Designing a nanobody against acylphosphatase

How does a binder grip a site where exposed backbone, nonpolar side chains and charged groups lie side by side? Covering nonpolar surface is generally favorable, but a polar group that loses its water needs a new partner. The target here, acylphosphatase, presents this mixture across a patch built mostly from loops and a helix.

Target sequence: MKRKRLTIHGRVQGVGFRAAAKQKADYLGICGWVKNQPDGTVLMEAEGEETVLNTFVDEISKGPTPFSSIRHIDQEDREDSKQHNKFKVIH

Starting nanobody (VHH): QVQLQESGGGLVQAGGSLRLSCAASGRTFGIELMGWFRQAPGKEREFVAAIEWIPGTPNYADSVKGRFTISRDNAKNTVYLQMNSLKPEDTAVYYCAALGRYTPRRTKTYWGQGTQVTVSS

The predicted pose of the binder on its target:
Amino acid sequence: MKRKRLTIHGRVQGVGFRAAAKQKADYLGICGWVKNQPDGTVLMEAEGEETVLNTFVDEISKGPTPFSSIRHIDQEDREDSKQHNKFKVIH
Amino acid sequence: QVQLQESGGGLVQAGGSLRLSCAASGRTFGIELMGWFRQAPGKEREFVAAIEWIPGTPNYADSVKGRFTISRDNAKNTVYLQMNSLKPEDTAVYYCAALGRYTPRRTKTYWGQGTQVTVSS
């Protein structure tokens, strides 16, 4: 079980990012949350089995909708303890 | 289902203007975002502009900022792309696209058939 904090830069707000990220997370069994930040970035915490989590992050980095574009993702590894039981969009 | 119908394409000289329209019909209540993509021959389709249905916040590709303006008319379920200061590099088929919720938890991207824009020097 791994947990990551992601700060996602690019054309990522107002482009369906959070809903699409949740859809992908639910499909892969990834737990955590996603929210828009006042500075225009998207903040996300994602946890799951390491291989699945890496797949999820890779898919997010490609842009989860055609309208989105990822310029850069800052990643931070967090402690391995399970913290979440679903993936939530925070508004 | 959502259907998208583009119009307004055509031939224009460099420096000229065109206005594209895209009318949405069908189950339009679930549309959250509409926009435009373009594809030049031999190139991948690229993002041009999008606008959230509510509150109407626009986004633009860097290559068109300051020249193109996206707007919407909610009453007509239509988005517009005003293209000014056109360049030959803007020559492409322009596709309307919409992101719509088709279940409470699921979204889908819908595409129009495209309209040709040709900018001559």
């Amino acid at each position: 079980m791994k947990r990551k904090r992601l700060t996602i830069h690019g054309r990522v707000q107002g482009v369906g990012f959070r809903a699409a990220a949740k859809q992908k997370a639910d499909y892969l069994g990834i737990c955590g949350w996603v929210k828009n930040q006042p500075d225009g970035t998207v903040l996300m915490e994602a946890e799951g089995e390491e291989t699945v989590l890496n797949t999820f992050v890779d898919e997010i980095s490609k842009g989860p909708t055609p309208f989105s574009s990822i310029r850069h993702i800052d990643q931070e590894d967090r402690e391995d303890s399970k913290q979440h039981n679903k993936f939530k969009v925070i508004h | 289902q959502v259907q998208l119908q583009e119009s307004g394409g055509g031939l224009v000289q460099a420096g000229g203007s065109l206005r594209l329209s895209c009318a949405a019909s069908g189950r339009t209540f679930g549309i959250e975002l509409m926009g435009w993509f373009r594809q030049a021959p031999g190139k991948e389709r690229e993002f041009v502009a999008a606008i959230e249905w509510i509150p109407g916040t626009p986004n633009y590709a860097d290559s068109v900022k300051g020249r193109f303006t996206i707007s919407r008319d909610n009453a007509k379920n239509t988005v517009y792309l005003q293209m000014n200061s056109l360049k030959p590099e803007d020559t492409a088929v322009y596709y309307c696209a919409a992101l719509g919720r088709y279940t409470p938890r699921r979204t889908k991207t819908y595409w129009g058939q495209g309209t040709q824009v040709t900018v001559s020097s």

All structures here are modeled, so every effect on binding is a prediction and not a measurement. Residues are numbered sequentially along each chain, not by an antibody scheme. Each variant is made from the best design so far, the incumbent, and compared with it. Mutations are always in the nanobody, whose three binding loops are CDR1, CDR2 and CDR3.

1. What does L33A+T107E, in CDR1 and CDR3, do to the starting design? Predicted affinity decreases sharply. In the incumbent, L33 rests against the target's V15 and F67, and T107 has a backbone hydrogen bond with target Q23. The variant cannot be placed reliably, so its contacts are unknown. Alanine removes nonpolar surface and glutamate adds a charge, and either could be responsible.

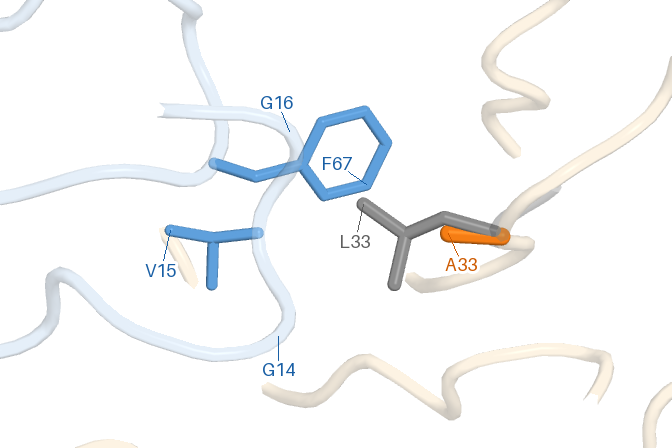
L33A is laid onto the earlier pose, with the old side chain gray, the new one orange, and target G14, V15, G16 and F67 blue. Throughout, dashed lines are the polar contacts of just the one model drawn; the discussion ignores those that don't recur across predictions.

2. How does N59F+L99F, in CDR2 and CDR3, fare? It is predicted to bind worse. Originally, N59 lies against target R11, and L99 against target G16, T65 and F67. The variant docks differently, with F59 on the target's P66 and F99 on its R11 and F67. Both rings find partners, but the rearrangement suggests that at least one fits the original pose poorly.

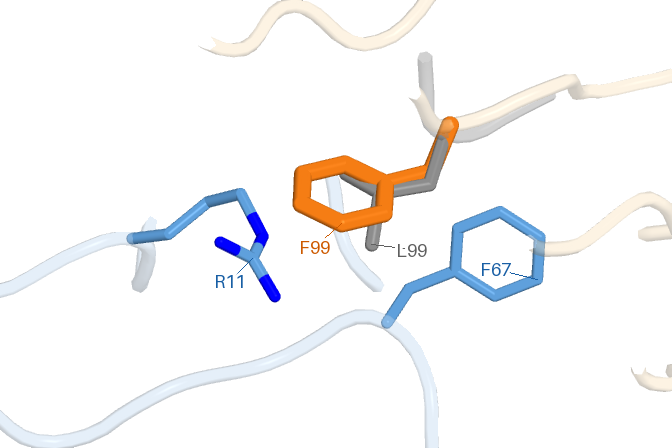
L99F is shown with target R11 and F67, with the old binder laid onto the new pose.

3. What about L33Y+L99F? This variant is predicted to bind far worse. The two leucines of the incumbent share the target's F67, and with both replaced no dependable pose emerges. Aromatic rings are larger and less flexible than leucine, so crowding is a plausible cause.

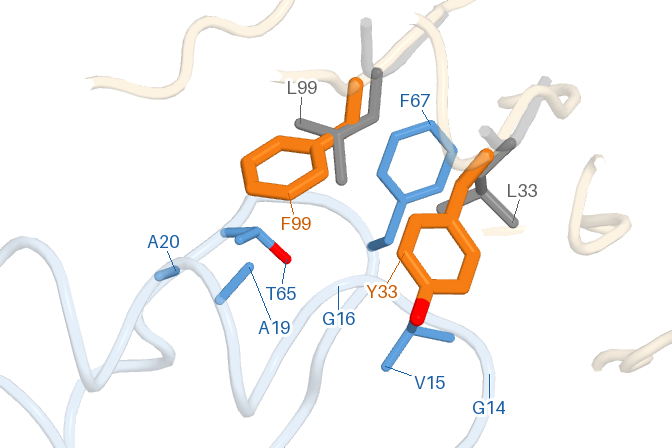
L33Y+L99F is shown among target residues including V15, G16, T65 and F67.

4. Does A50F+L99F, in CDR2 and CDR3, raise or lower predicted affinity? It lowers it greatly. The binder's A50, like L99, touches target F67, but with only a methyl group. The modeled variant has no settled position, perhaps because the added rings compete for the space that F67 occupies.

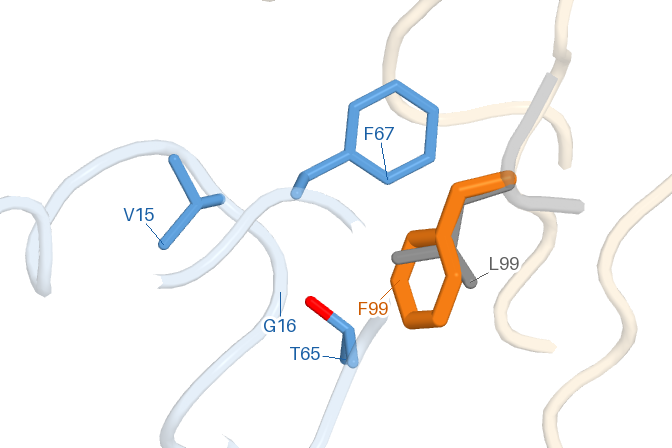
L99F is laid onto the earlier pose beside target V15, G16, T65 and F67.

5. What follows from L33D+L99S? Predicted affinity decreases steeply. The leucines that cover target V15, G16, T65 and F67 give way to a carboxylate and a small hydroxyl-bearing side chain, and the docking becomes uncertain. Lost nonpolar contact and the cost of burying a charge are both reasonable explanations.

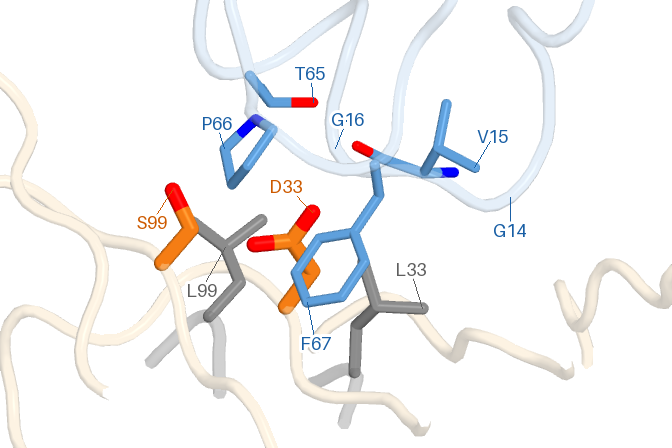
L33D+L99S appears with target G14, V15, G16, T65, P66 and F67.

6. How does G35Q+R106Y, in CDR1 and CDR3, compare with the incumbent? It is predicted to bind much worse. Beforehand, G35 only grazes target F67 and R106 only grazes target Q23. Afterward, there is no trustworthy pose to inspect. Glycine may matter for the room it leaves, although this pair cannot separate the two mutations.

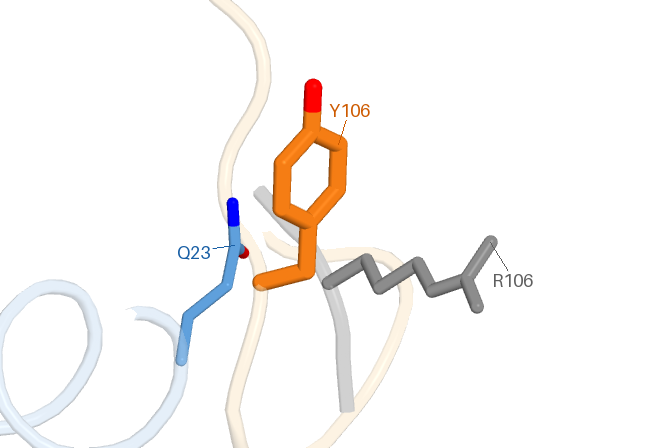
R106Y is laid onto the earlier pose next to target Q23.

7. What is the effect of L33H+A98V, in CDR1 and CDR3? The result is a large decrease in predicted affinity. The nanobody adopts another pose, in which H33 meets target P66 and F67, whereas L33 meets V15 and F67. Position 98 hardly reaches F67 as either alanine or valine. Histidine's polar ring may suit the spot beside V15 poorly, but valine could also disturb CDR3.

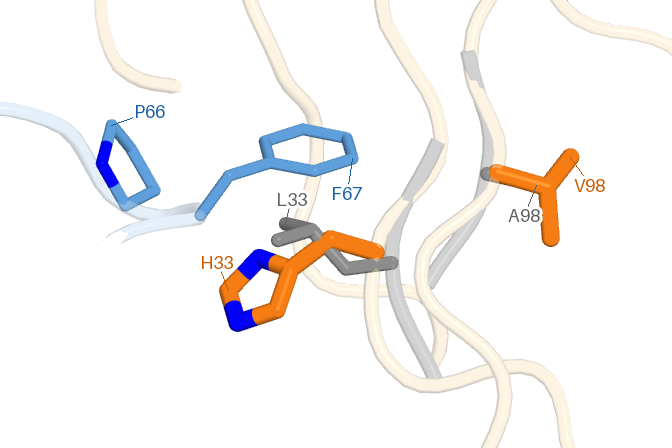
L33H+A98V is shown with target P66 and F67, with the old binder laid onto the new pose.

8. What does the single CDR3 mutation T109D do? The variant is predicted to bind worse, so the starting design remains the incumbent. T109 sits against target P66, while D109 holds no consistent contact with the target. Proline's ring offers nothing to pair with a carboxylate, which probably prefers to stay in water.

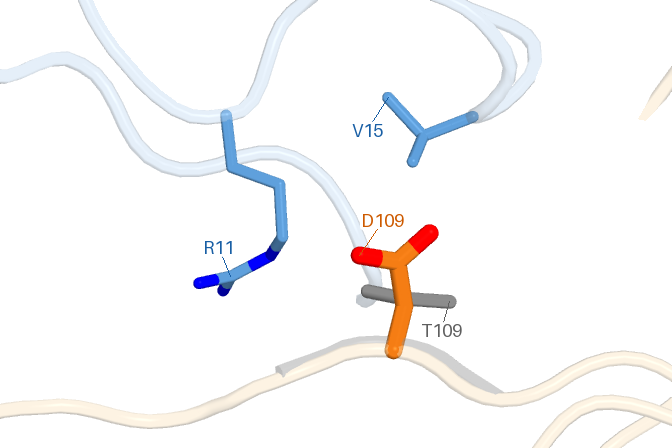
T109D is shown with target R11 and V15, with the old binder laid onto the new pose.

9. Where does L33V+T107L leave the design? Predicted affinity increases, and this variant becomes the incumbent. V33 keeps the contacts with target V15 and F67 despite being a carbon smaller. L107 retains the backbone hydrogen bond with target Q23 and also reaches A19 and A20 on the target's helix. Covering those alanine methyl groups is a likely source of the gain, though neither mutation is tested alone.

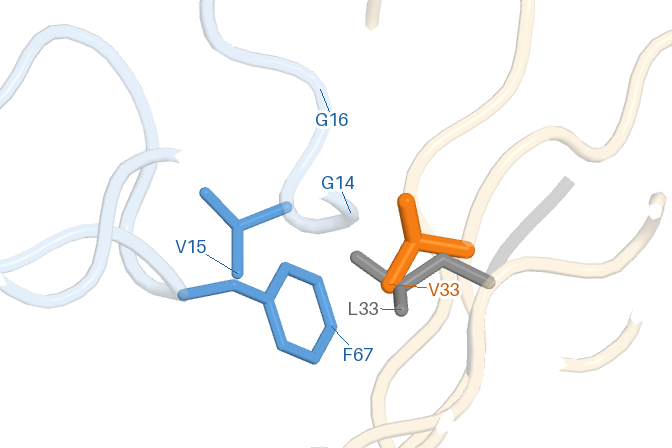
L33V is shown beside target G14, V15, G16 and F67.

10. What happens with E32L in CDR1? It is predicted to bind better and is carried forward. Glutamate and leucine both merely brush target A19, so contacts at this position do not explain the result. Elsewhere, the binder's L107 now lies against target Q23 as well. Removing a charge at the rim may make that edge easier to bury.

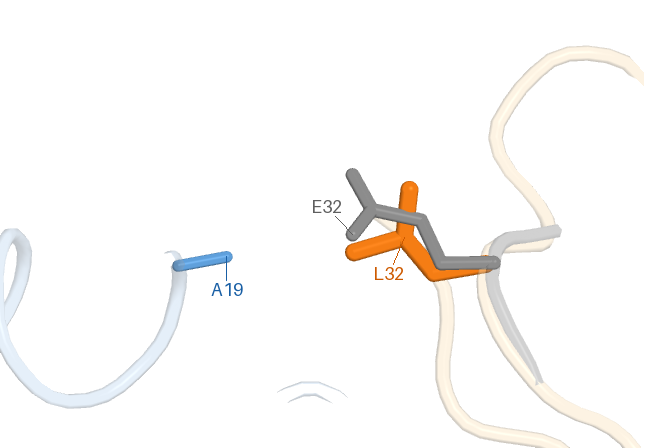
E32L is shown with target A19.

11. How does the incumbent respond to G35N in CDR1? Predicted affinity decreases greatly. N35 presses on target F67, which glycine scarcely touches, and the binder's T109 and W111 also gain contact with that ring. However, the binder's V33 and A50 lose F67, and its F37 loses target P66. The added side chain seems to push F67 out of its seat, so new contacts come at the expense of a better fit.

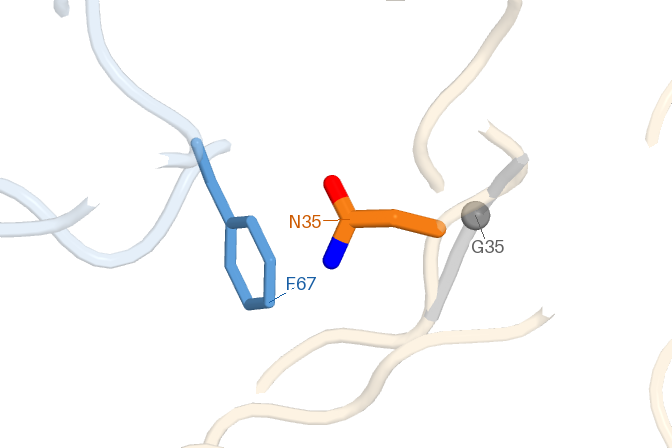
G35N is shown with target F67.

12. What does T109V change in CDR3? Predicted affinity stays about the same, and the incumbent keeps threonine. Both side chains lie against target P66. Valine has nearly threonine's shape, with a methyl in place of the hydroxyl, so the hydroxyl appears dispensable. Together with T109D, this suggests that a compact, uncharged side chain suits the position.

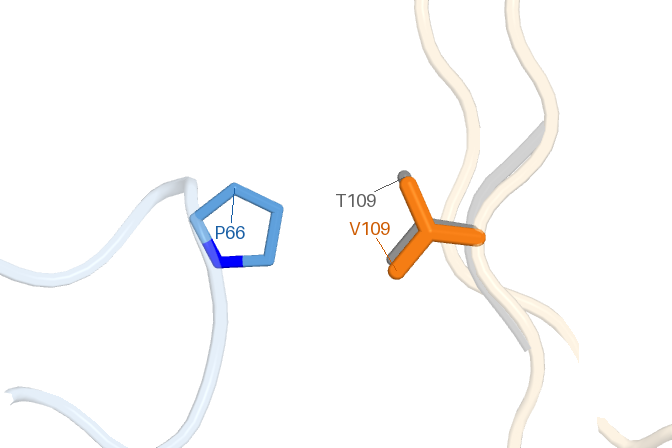
T109V is shown with target P66.

13. What comes of V33F? The variant is predicted to bind far worse. V33 touches target V15 and F67, whereas F33 lies along G14, V15 and G16 and gives up F67. The binder's E52 also loses its contact with target G14. Here the mutation stands alone, supporting the idea that a ring is too bulky for this spot, in line with the tyrosine and histidine variants.

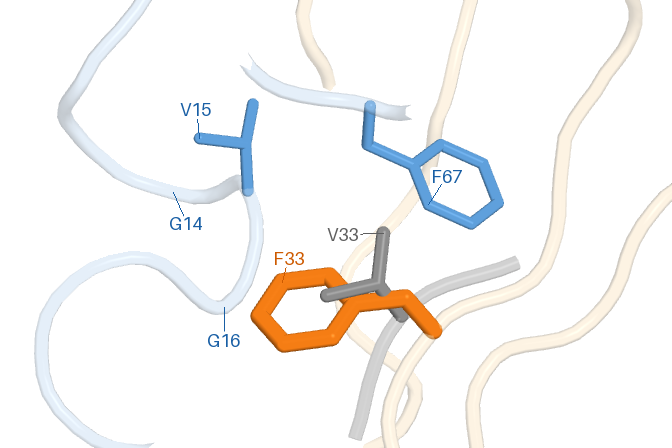
V33F appears with target G14, V15, G16 and F67.

14. How does L107V in CDR3 compare? It is predicted to bind about as well as the incumbent and is not kept. V107 preserves the contact with target A20 and the backbone hydrogen bond with Q23, but loses leucine's packing against A19 and Q23. The binder's R106 now leans on Q23, which may compensate for the shorter side chain.

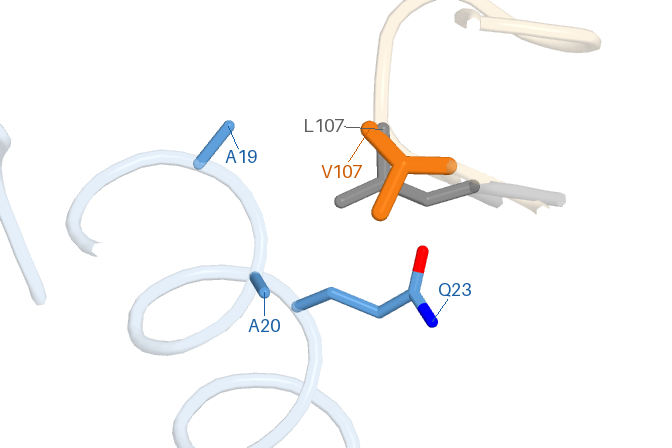
L107V is shown with target A19, A20 and Q23.

15. What is the outcome of V33S+R105S, in CDR1 and CDR3? Predicted affinity decreases. S33 still touches target F67 and forms a hydrogen bond to the backbone of G16, but it loses V15. In the incumbent, R105 has a salt bridge with target D26, while S105 only skims target Q23. The new hydrogen bond apparently does not repay the combined loss of nonpolar contact and charge pairing.

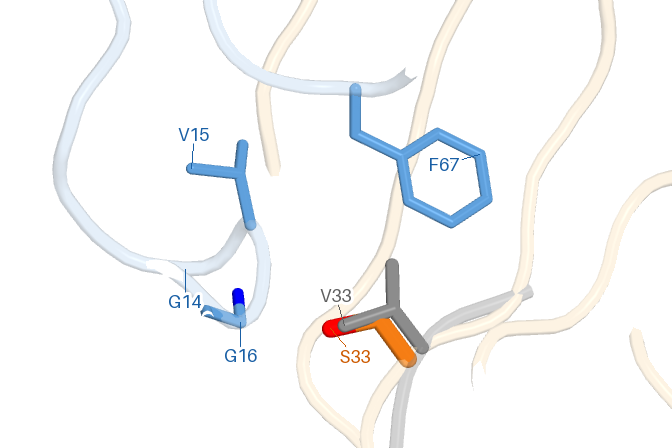
V33S is shown beside target G14, V15, G16 and F67.

16. What does L99P+L107V do in CDR3? Predicted affinity is essentially unchanged, and the incumbent stays. The pose shifts: position 99 trades target T65 and F67 for P66, and V107 leaves A19, A20 and Q23 for faint contact with K24 and P64. The binder's F37 loses P66, but its L32 settles onto A19, A20 and Q23. CDR1 thus takes over the helix surface that CDR3 vacates, which may balance the losses.

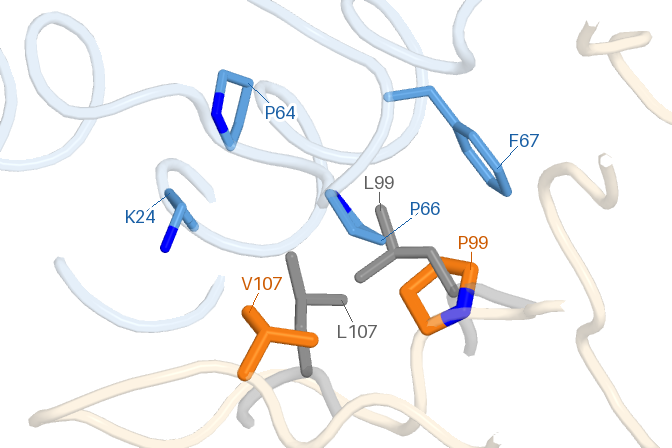
L99P+L107V is shown with target K24, P64, P66 and F67, with the old binder laid onto the new pose.

17. How does L32F+L99T, in CDR1 and CDR3, fare? It is predicted to bind better and replaces the incumbent. Where L32 hardly reaches target A19, F32 spans G16, A19, A20 and T65. T99 keeps target T65 but releases F67. The binder's V33 gains G16, and its E52 forms hydrogen bonds to the backbone of V15 and G16, while L107 loses A19 and its hydrogen bond with Q23. The smaller residue at 99 may make room for the ring at 32, but the gain can be assigned only to the pair.

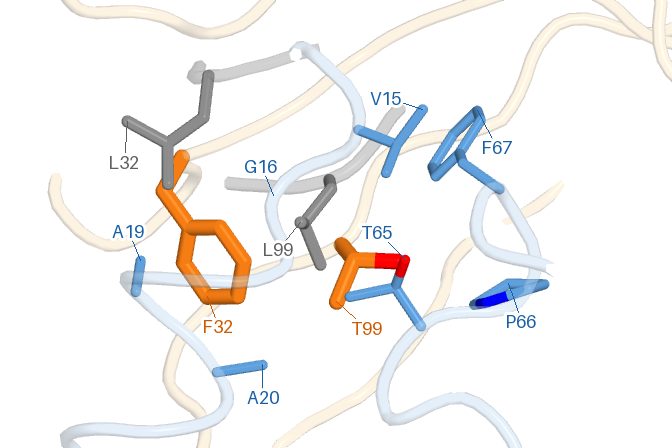
L32F+L99T is shown among target residues including G16, A19, A20, T65 and F67.

This variant is the best design overall. It differs from the start by E32F+L33V+L99T+T107L and is predicted to bind far better than the starting nanobody.

Final sequence: QVQLQESGGGLVQAGGSLRLSCAASGRTFGIFVMGWFRQAPGKEREFVAAIEWIPGTPNYADSVKGRFTISRDNAKNTVYLQMNSLKPEDTAVYYCAATGRYTPRRLKTYWGQGTQVTVSS

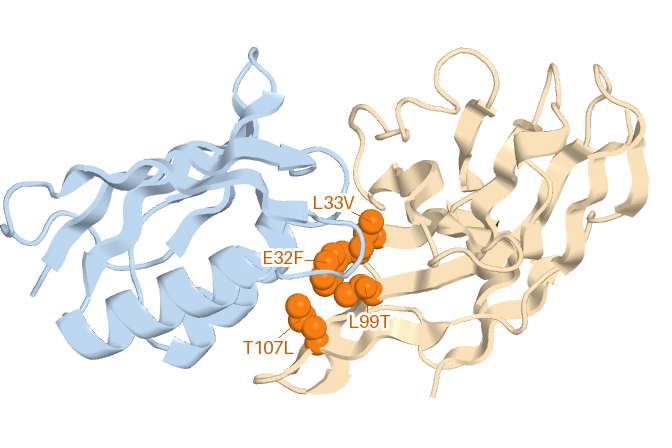
The whole final complex is shown with the target pale blue, the binder pale orange, and the side chains that differ from the start as orange spheres.

What, then, does this target want from a binder? The predictions favor a nonpolar pocket for the target's F67, lined by the binder's V33, F37, F47, A50 and A97, with G35 apparently leaving room for the ring. Position 33 does best with a medium aliphatic side chain that touches both V15 and F67. Beside the pocket, target P66 is covered by the binder's F37 and by either threonine or valine at 109.

Along the target's helix, the predictions favor nonpolar residues: phenylalanine at 32, paired with threonine at 99, and leucine at 107, where valine does about as well in an earlier incumbent. Polar contacts complete the modeled interface. The binder's E52 bonds to the backbone of target V15 and G16 and forms a salt bridge with R18, N59 bonds to the backbone of target Q13, and T103, P104 and R106 make backbone hydrogen bonds with target Q23. No variant isolates the worth of these bonds.

The predictions most clearly disfavor asparagine at 35, phenylalanine at 33 and aspartate at 109. Very small, polar or charged residues at 33, and phenylalanine at 50, 59 or 99, also accompany lower predicted affinity, although that evidence comes only from paired mutations.